Target, the ribosome hibernation promoting factor from Verrucomicrobiota: MNGQINITGINLELTEALKNYVNEKAAKLFEHNDRIIRANFDLEYIPTKAPEQSFVAKSTIEIAGPNIVLSVTSADLYKSIDELMDKLIRQIRRAHRLEKEKRNHPQDIDIGDDIPKTK

Starting nanobody, numbered sequentially along the chain: QVQLVESGGGLVQAGGSLRLSCAASGRTSSIYLTAWFRQAPGKEREFVAAVFKNGSTHYADSVKGRFTISRDNAKNTVFLQMNSLKPEDTAVYYCAAFTDEVVALAPGSVDYWGQGTQVTVSS

In silico complex, binder last:
């Protein structure tokens, strides 16, 4: 169950090589945060867009709590995947650290830098 | 600073349609993702739909196929076209803006809120 990865393609072929590439990169997300339930990746080719916006890599990371979303476009599918994964890993590591801090500092207590958001 | 103003809410019969608008002003170039949340009486605000700066969209499962989010960059306006409305869609709809590239889709992560617009769907 831990490490479940779903890949969907729109207007492109999901080859075994592409699936393996995404799976190998995505496995690192689970190594950095054990609260991740599932990682969903939507890969799309949009031929009517400008070349630098034609390959979309989108993720929805299901974590205990709210989903984390990111979408990256570029002129090359593998570039979009690489950028997506780099940004996700950074955010996943940051989110994991902040979640541990919240458990030690109940939300009723102001912890400084945060400006209260709508509740 | 970013200000968000919603409009387009109202009363509609089940099966009907409404189009909500969210007009953004101020430092709108800082917005990476614009979303709609909704809050029914006695419930917490919940995510409905989002559009990224790059045009990608994301929908809650409960509205997929019925709602369409879109953006008019020239007017800094995001729209929510709501079709096949159900009584369960009755809520105050809030426009929300996120200025971080990687977004947790939760009210606590929203950087700017609109004032909300009421949508009521009658049987």

Nothing was measured: all structures and effects on binding are computed predictions.

## Trial 1: Tyr32, Ser109 and Val110

Y32D/S109Y/V110I gave a large predicted loss, with no reliable binding pose. The binder's Tyr32, in CDR1, had hydrogen-bonded to the backbone of target Ser71, while CDR3 residues Ser109 and Val110 had no steady contacts. Aspartate may have been too short to replace tyrosine, but the swaps were not separated.

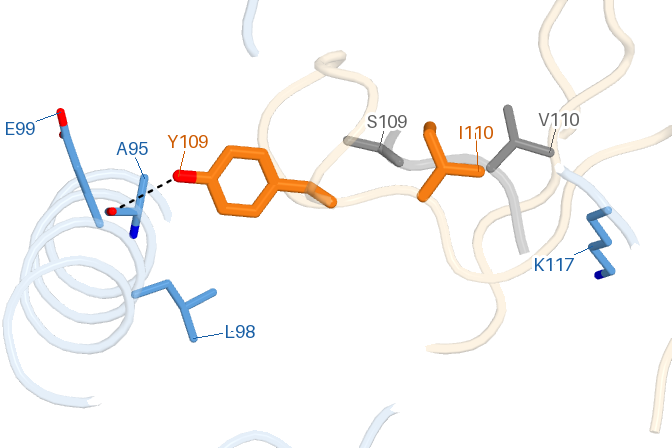
S109Y/V110I near target Ala95, Leu98, Glu99 and Lys117, with old side chains gray, new ones orange and target residues blue. Dashes in these pictures mark polar contacts in a single prediction; a bond that most other predictions lack is treated as absent in the text.

## Trial 2: Phe52 and Leu105

F52Y/L105W also brought a large predicted loss and no dependable pose. In CDR2, Phe52 had rested against the target strand from Val69 to Ser71. In CDR3, Leu105 had packed against target Val69 and made a backbone hydrogen bond with Asn67. Both swaps added bulk beside the same strand, and either could have crowded it.

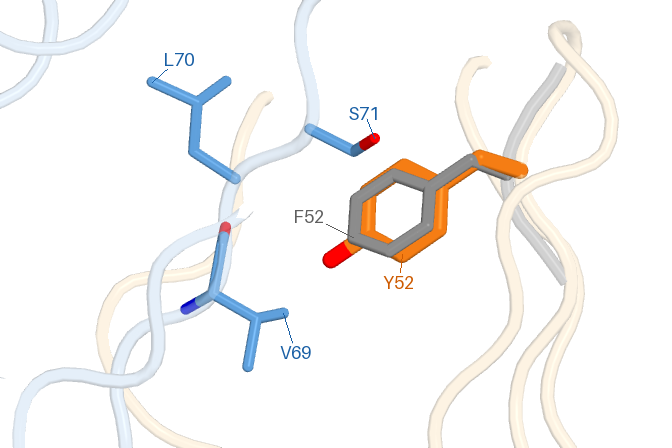
F52Y laid onto the earlier design's pose, beside target Val69, Leu70 and Ser71.

## Trial 3: Ala104 and Ala106

A104S/A106G produced a predicted gain and became the incumbent. Ser104 only grazed target Pro66, Asn67 and Ile68, as alanine had, and Gly106 gave up most of the packing against Pro66. In CDR2, the backbone of Asn54 gained a hydrogen bond to target Lys49. The local contacts did not explain the gain, though glycine may have let CDR3 settle more easily.

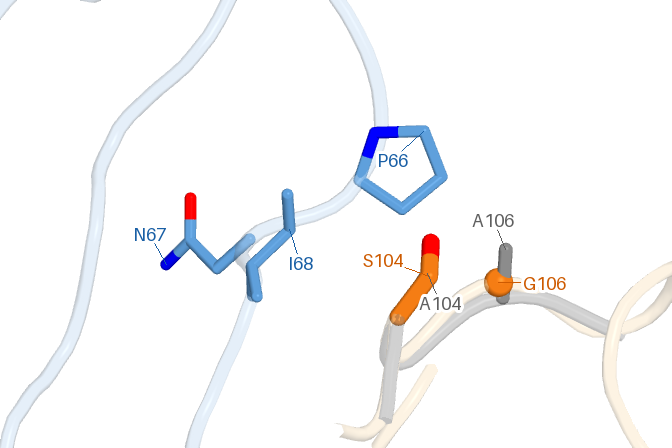
A104S/A106G beside target Pro66, Asn67 and Ile68.

## Trial 4: Ser104 and Leu105

With S104A/L105M, the result was a large predicted loss, and the complex could not be placed with confidence. Alanine at 104 had been tolerated in the starting design, so suspicion fell on Met105. Its flexible, unbranched chain may have fitted target Val69 less well than leucine.

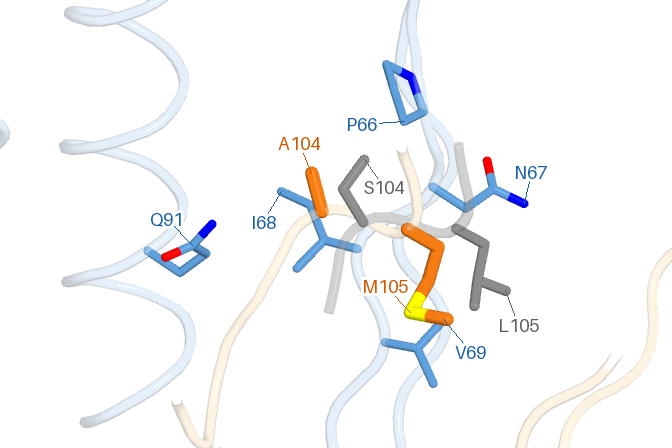
S104A/L105M near target Pro66 to Val69 and Gln91.

## Trial 5: His58

H58F earned a predicted gain and was carried forward. The CDR2 histidine had packed against target Thr60 and Val69; phenylalanine kept Val69 and exchanged Thr60 for Lys58. A nonpolar ring plausibly suited the surface formed by valine and the hydrocarbon stem of lysine.

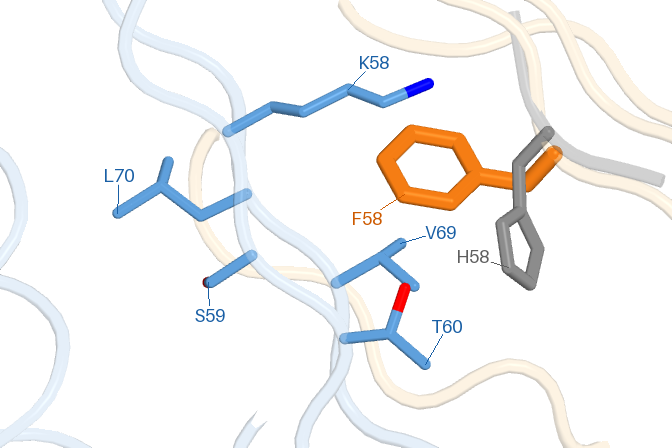
H58F with target Lys58, Ser59, Thr60, Val69 and Leu70.

## Trial 6: Phe52, Asp100 and Leu105

A large predicted loss followed F52Y/D100F/L105F, which yielded no credible pose. Asp100, in CDR3, had only brushed target Lys117. As in trial 2, tyrosine at 52 came with an aromatic residue at 105, so crowding along the Val69 strand was again possible, but no single swap could be blamed.

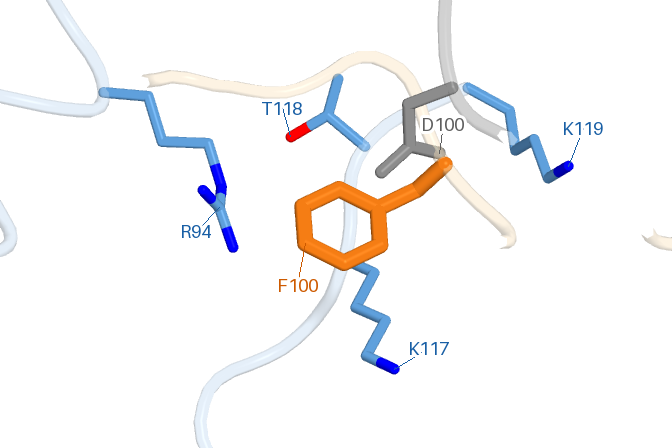
D100F near target Arg94, Lys117, Thr118 and Lys119.

## Trial 7: Phe58 and Leu105

F58D/L105M led to a large predicted loss, with the pose unresolved. Both original side chains had packed against target Val69. Aspartate might in principle have paired with target Lys58, but it replaced a broad nonpolar ring with a small charged group, and Met105 was already suspect.

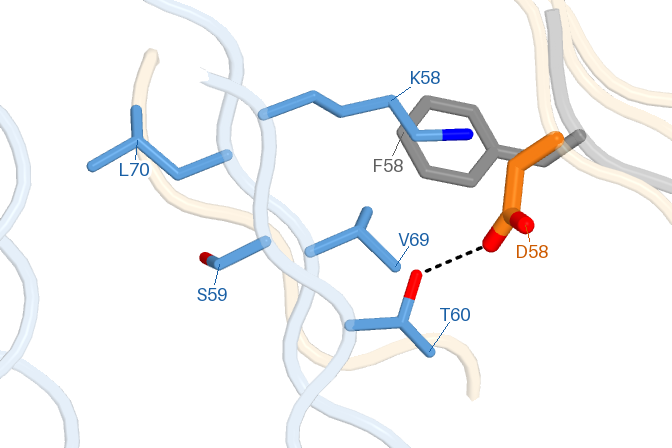
F58D near target Lys58, Thr60 and Val69.

## Trial 8: Leu105 and Ser109

L105S/S109G registered a large predicted loss and no trustworthy pose. Ser109 had made only glancing contact with target Ile115, so removing leucine's packing against Val69 seemed the likelier cause. Serine has the same backbone groups to offer Asn67, which suggested that the leucine side chain helped hold them in place.

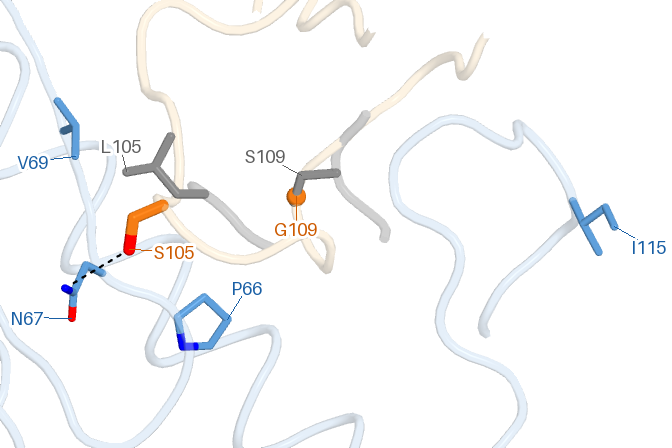
L105S/S109G near target Pro66, Asn67, Val69 and Ile115.

## Trial 9: Phe58 and Ser104

For F58Y/S104Y, the predicted loss was large. Tyr58 kept target Val69, moved from Lys58 to Thr60 and hydrogen-bonded to Asn67. Tyr104 packed against target Ile68 and Gln91, where serine had made only light contacts around Ile68. The added contacts did not account for the loss; accommodating the larger side chains may have strained the fit.

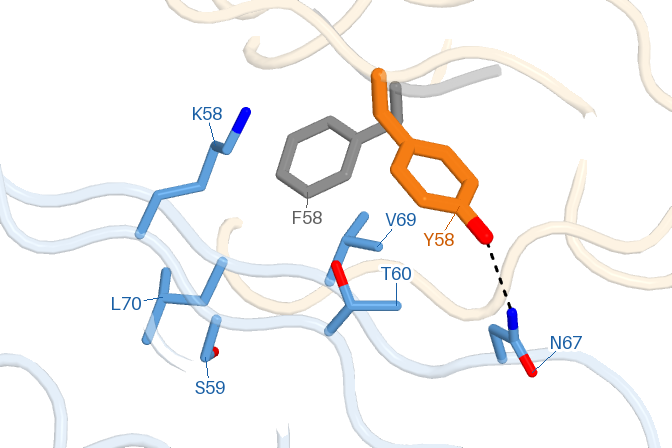
F58Y among target Lys58, Thr60, Asn67 and Val69.

## Trial 10: Ser29, Phe52 and Glu101

S29F/F52N/E101D delivered a predicted gain and became the incumbent. Asn52 traded phenylalanine's packing along the strand for a hydrogen bond to target Ser71, and the bond from Tyr32 to that residue's backbone reappeared. In CDR3, the shorter Asp101 kept the salt bridge and packing with target Lys87, added packing against Leu70, and no longer lay close to the like charge of Glu83. Position 29, in CDR1, had no steady contact before or after. Better polar pairing and less repulsion were both plausible reasons, but neither was isolated.

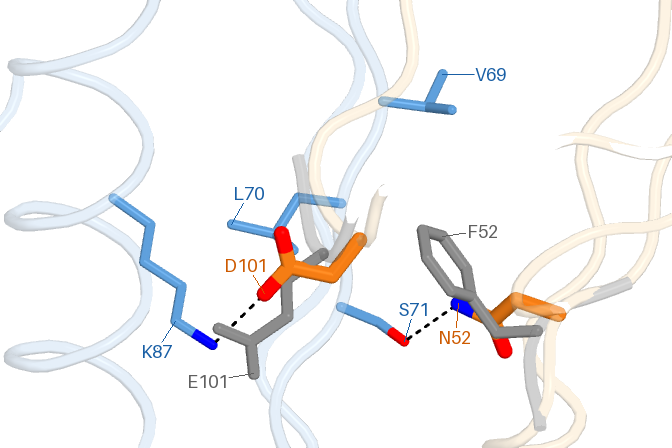
F52N/E101D with target Val69, Leu70, Ser71 and Lys87.

## Trial 11: Tyr32, Asp101 and Val102

Y32T/D101I/V102N caused a large predicted loss, leaving no reliable pose. Threonine lacked tyrosine's reach toward target Ser71, and isoleucine could not form a salt bridge with Lys87. Asparagine put a polar amide where Val102 had nestled between Leu70 on the target's strand and Lys87 and Gln91 on its helix. Any of these could have contributed.

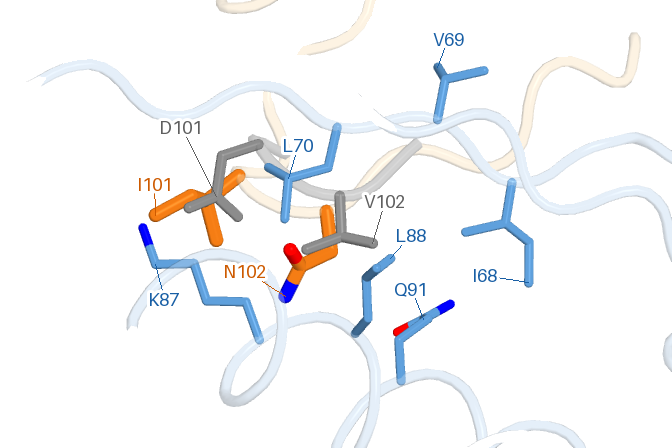
D101I/V102N laid onto the earlier design's pose, near target Leu70, Lys87, Leu88 and Gln91.

## Trial 12: Tyr32, Asn54 and Gly106

Y32R/N54M/G106S came out as a large predicted loss. Arg32 found no steady partner. Met54 packed against target Gln53 and Thr73 but lacked asparagine's hydrogen bonds to the Ser71 backbone and side chain. The binder's Asn52 also lost its bond to Ser71, and packing by Asp101 on Lys87 and by Val103 on Val69 disappeared. New packing, of Ser106 on target Pro66 and Leu105 on Asn67, apparently could not offset the depleted network around Ser71.

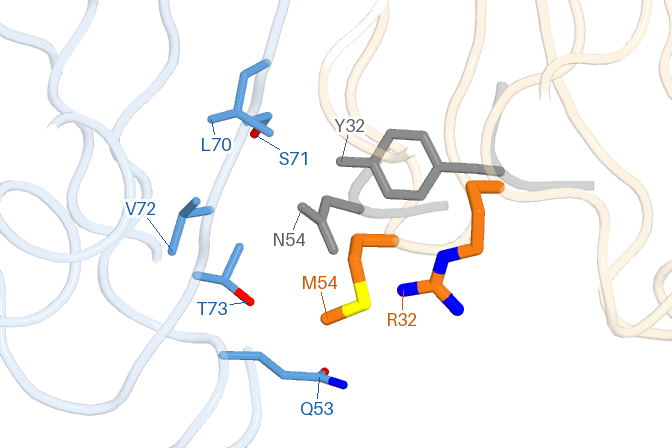
Y32R/N54M beside target Gln53 and Leu70 to Thr73.

## Trial 13: Phe58

On its own, F58Y gave a predicted loss. The ring still packed against target Lys58 and Val69, and the binder's Ser56 gained packing on Lys58, so the contacts offered no clear explanation. The hydroxyl may simply have brought no benefit, since even its hydrogen bond in trial 9 had accompanied a loss.

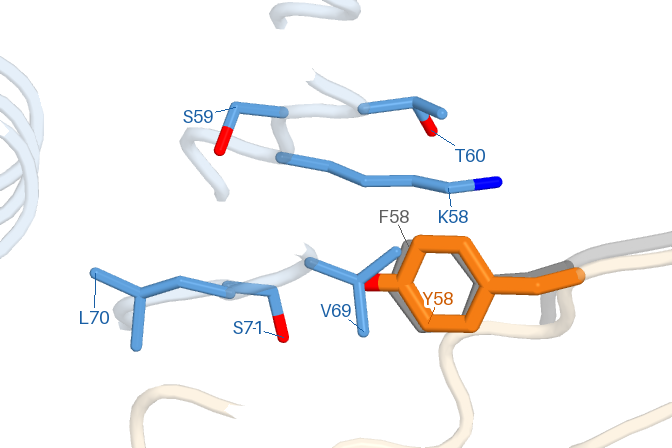
F58Y beside target Lys58, Thr60, Val69 and Ser71.

## Trial 14: Val102

The single swap V102T incurred a large predicted loss. Threonine kept contact with target Gln91 but lost valine's packing against Leu70 and Lys87. Because the two side chains are nearly the same shape, this pointed to a need for nonpolar character, consistent with the result for Asn102 in trial 11.

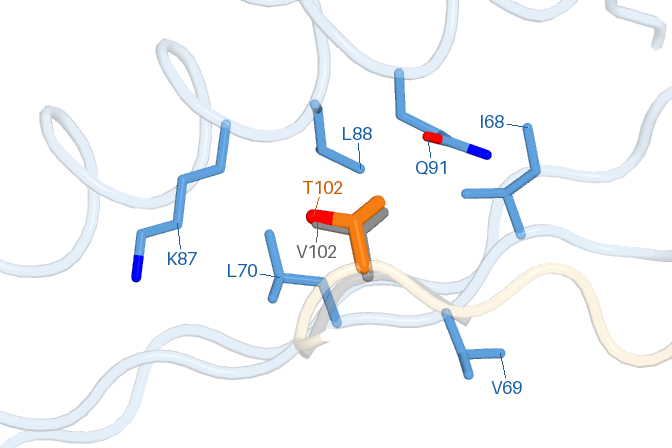
V102T among target Leu70, Lys87, Leu88 and Gln91.

## Trial 15: Leu33 and Ser56

L33T/S56T resulted in a large predicted loss. Thr33, in CDR1, lost leucine's faint contact with target Val69, while Thr56 kept the hydrogen bond to Ser71 and added packing against Lys58 and Ser71. Elsewhere, Tyr32 lost its bond to Ser71, Asp101 its packing on Lys87, and Val103 its packing on Val69. These wider changes suggested a shift in the loops, which either swap could have caused.

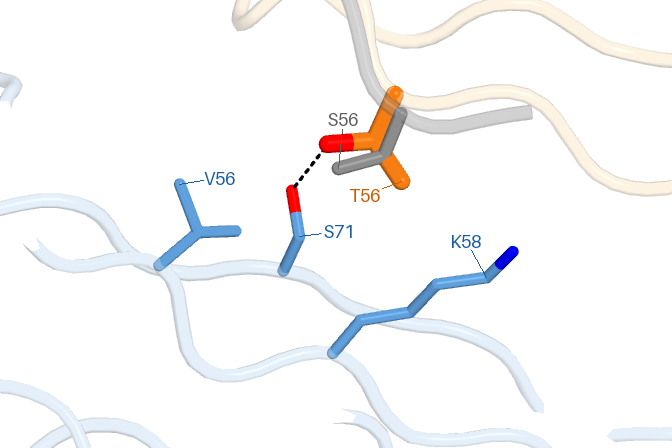
S56T beside target Val56, Lys58 and Ser71.

## The final design

The best design came from trial 10 and carried S29F/F52N/H58F/E101D/A104S/A106G. It showed a large predicted gain over the start, with a confidently modelled interface.

Final sequence: QVQLVESGGGLVQAGGSLRLSCAASGRTFSIYLTAWFRQAPGKEREFVAAVNKNGSTFYADSVKGRFTISRDNAKNTVFLQMNSLKPEDTAVYYCAAFTDDVVSLGPGSVDYWGQGTQVTVSS

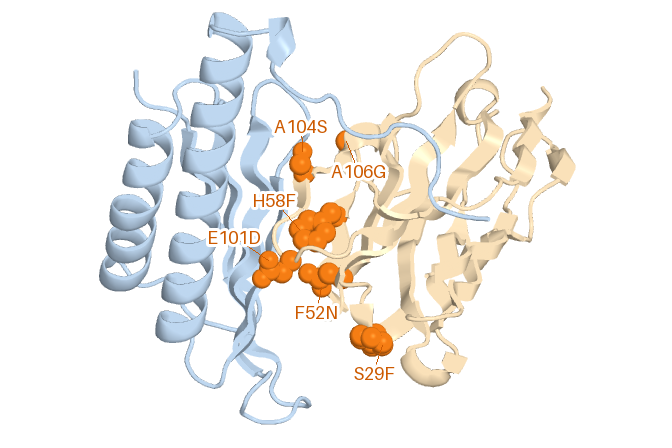
The whole final complex, with the target pale blue, the binder pale orange and side chains that differ from the start as orange spheres.

## What this target wants

The predictions favored a binder built around the target's Asn67 to Thr73 stretch. CDR3 paired with it backbone to backbone, through Val103 to Val69 and Leu105 to Asn67. Target Ser71 drew hydrogen bonds from the binder's Tyr32, Asn52, Asn54 and Ser56, favoring tyrosine's reach in CDR1 and small polar side chains in CDR2. The backbone of Thr57 also bonded to target Lys58.

Target Val69 favored nonpolar cover from Phe58, Val103 and Leu105, and the surface between Leu70, Lys87 and Gln91 favored valine at 102. Acidic side chains met the target's lysines, with Asp101 at Lys87 and Asp111 at Lys117. Small residues at 104 and 106 suited the loop.

The clearest swaps to avoid were threonine at 102 and, less severely, tyrosine at 58, each a predicted loss on its own. Every variant that replaced Leu105 or Tyr32 showed a large predicted loss, though always with other swaps present. Added contacts alone were a poor guide: the predictions favored preserving the Ser71 hydrogen bonds and the nonpolar packing around them.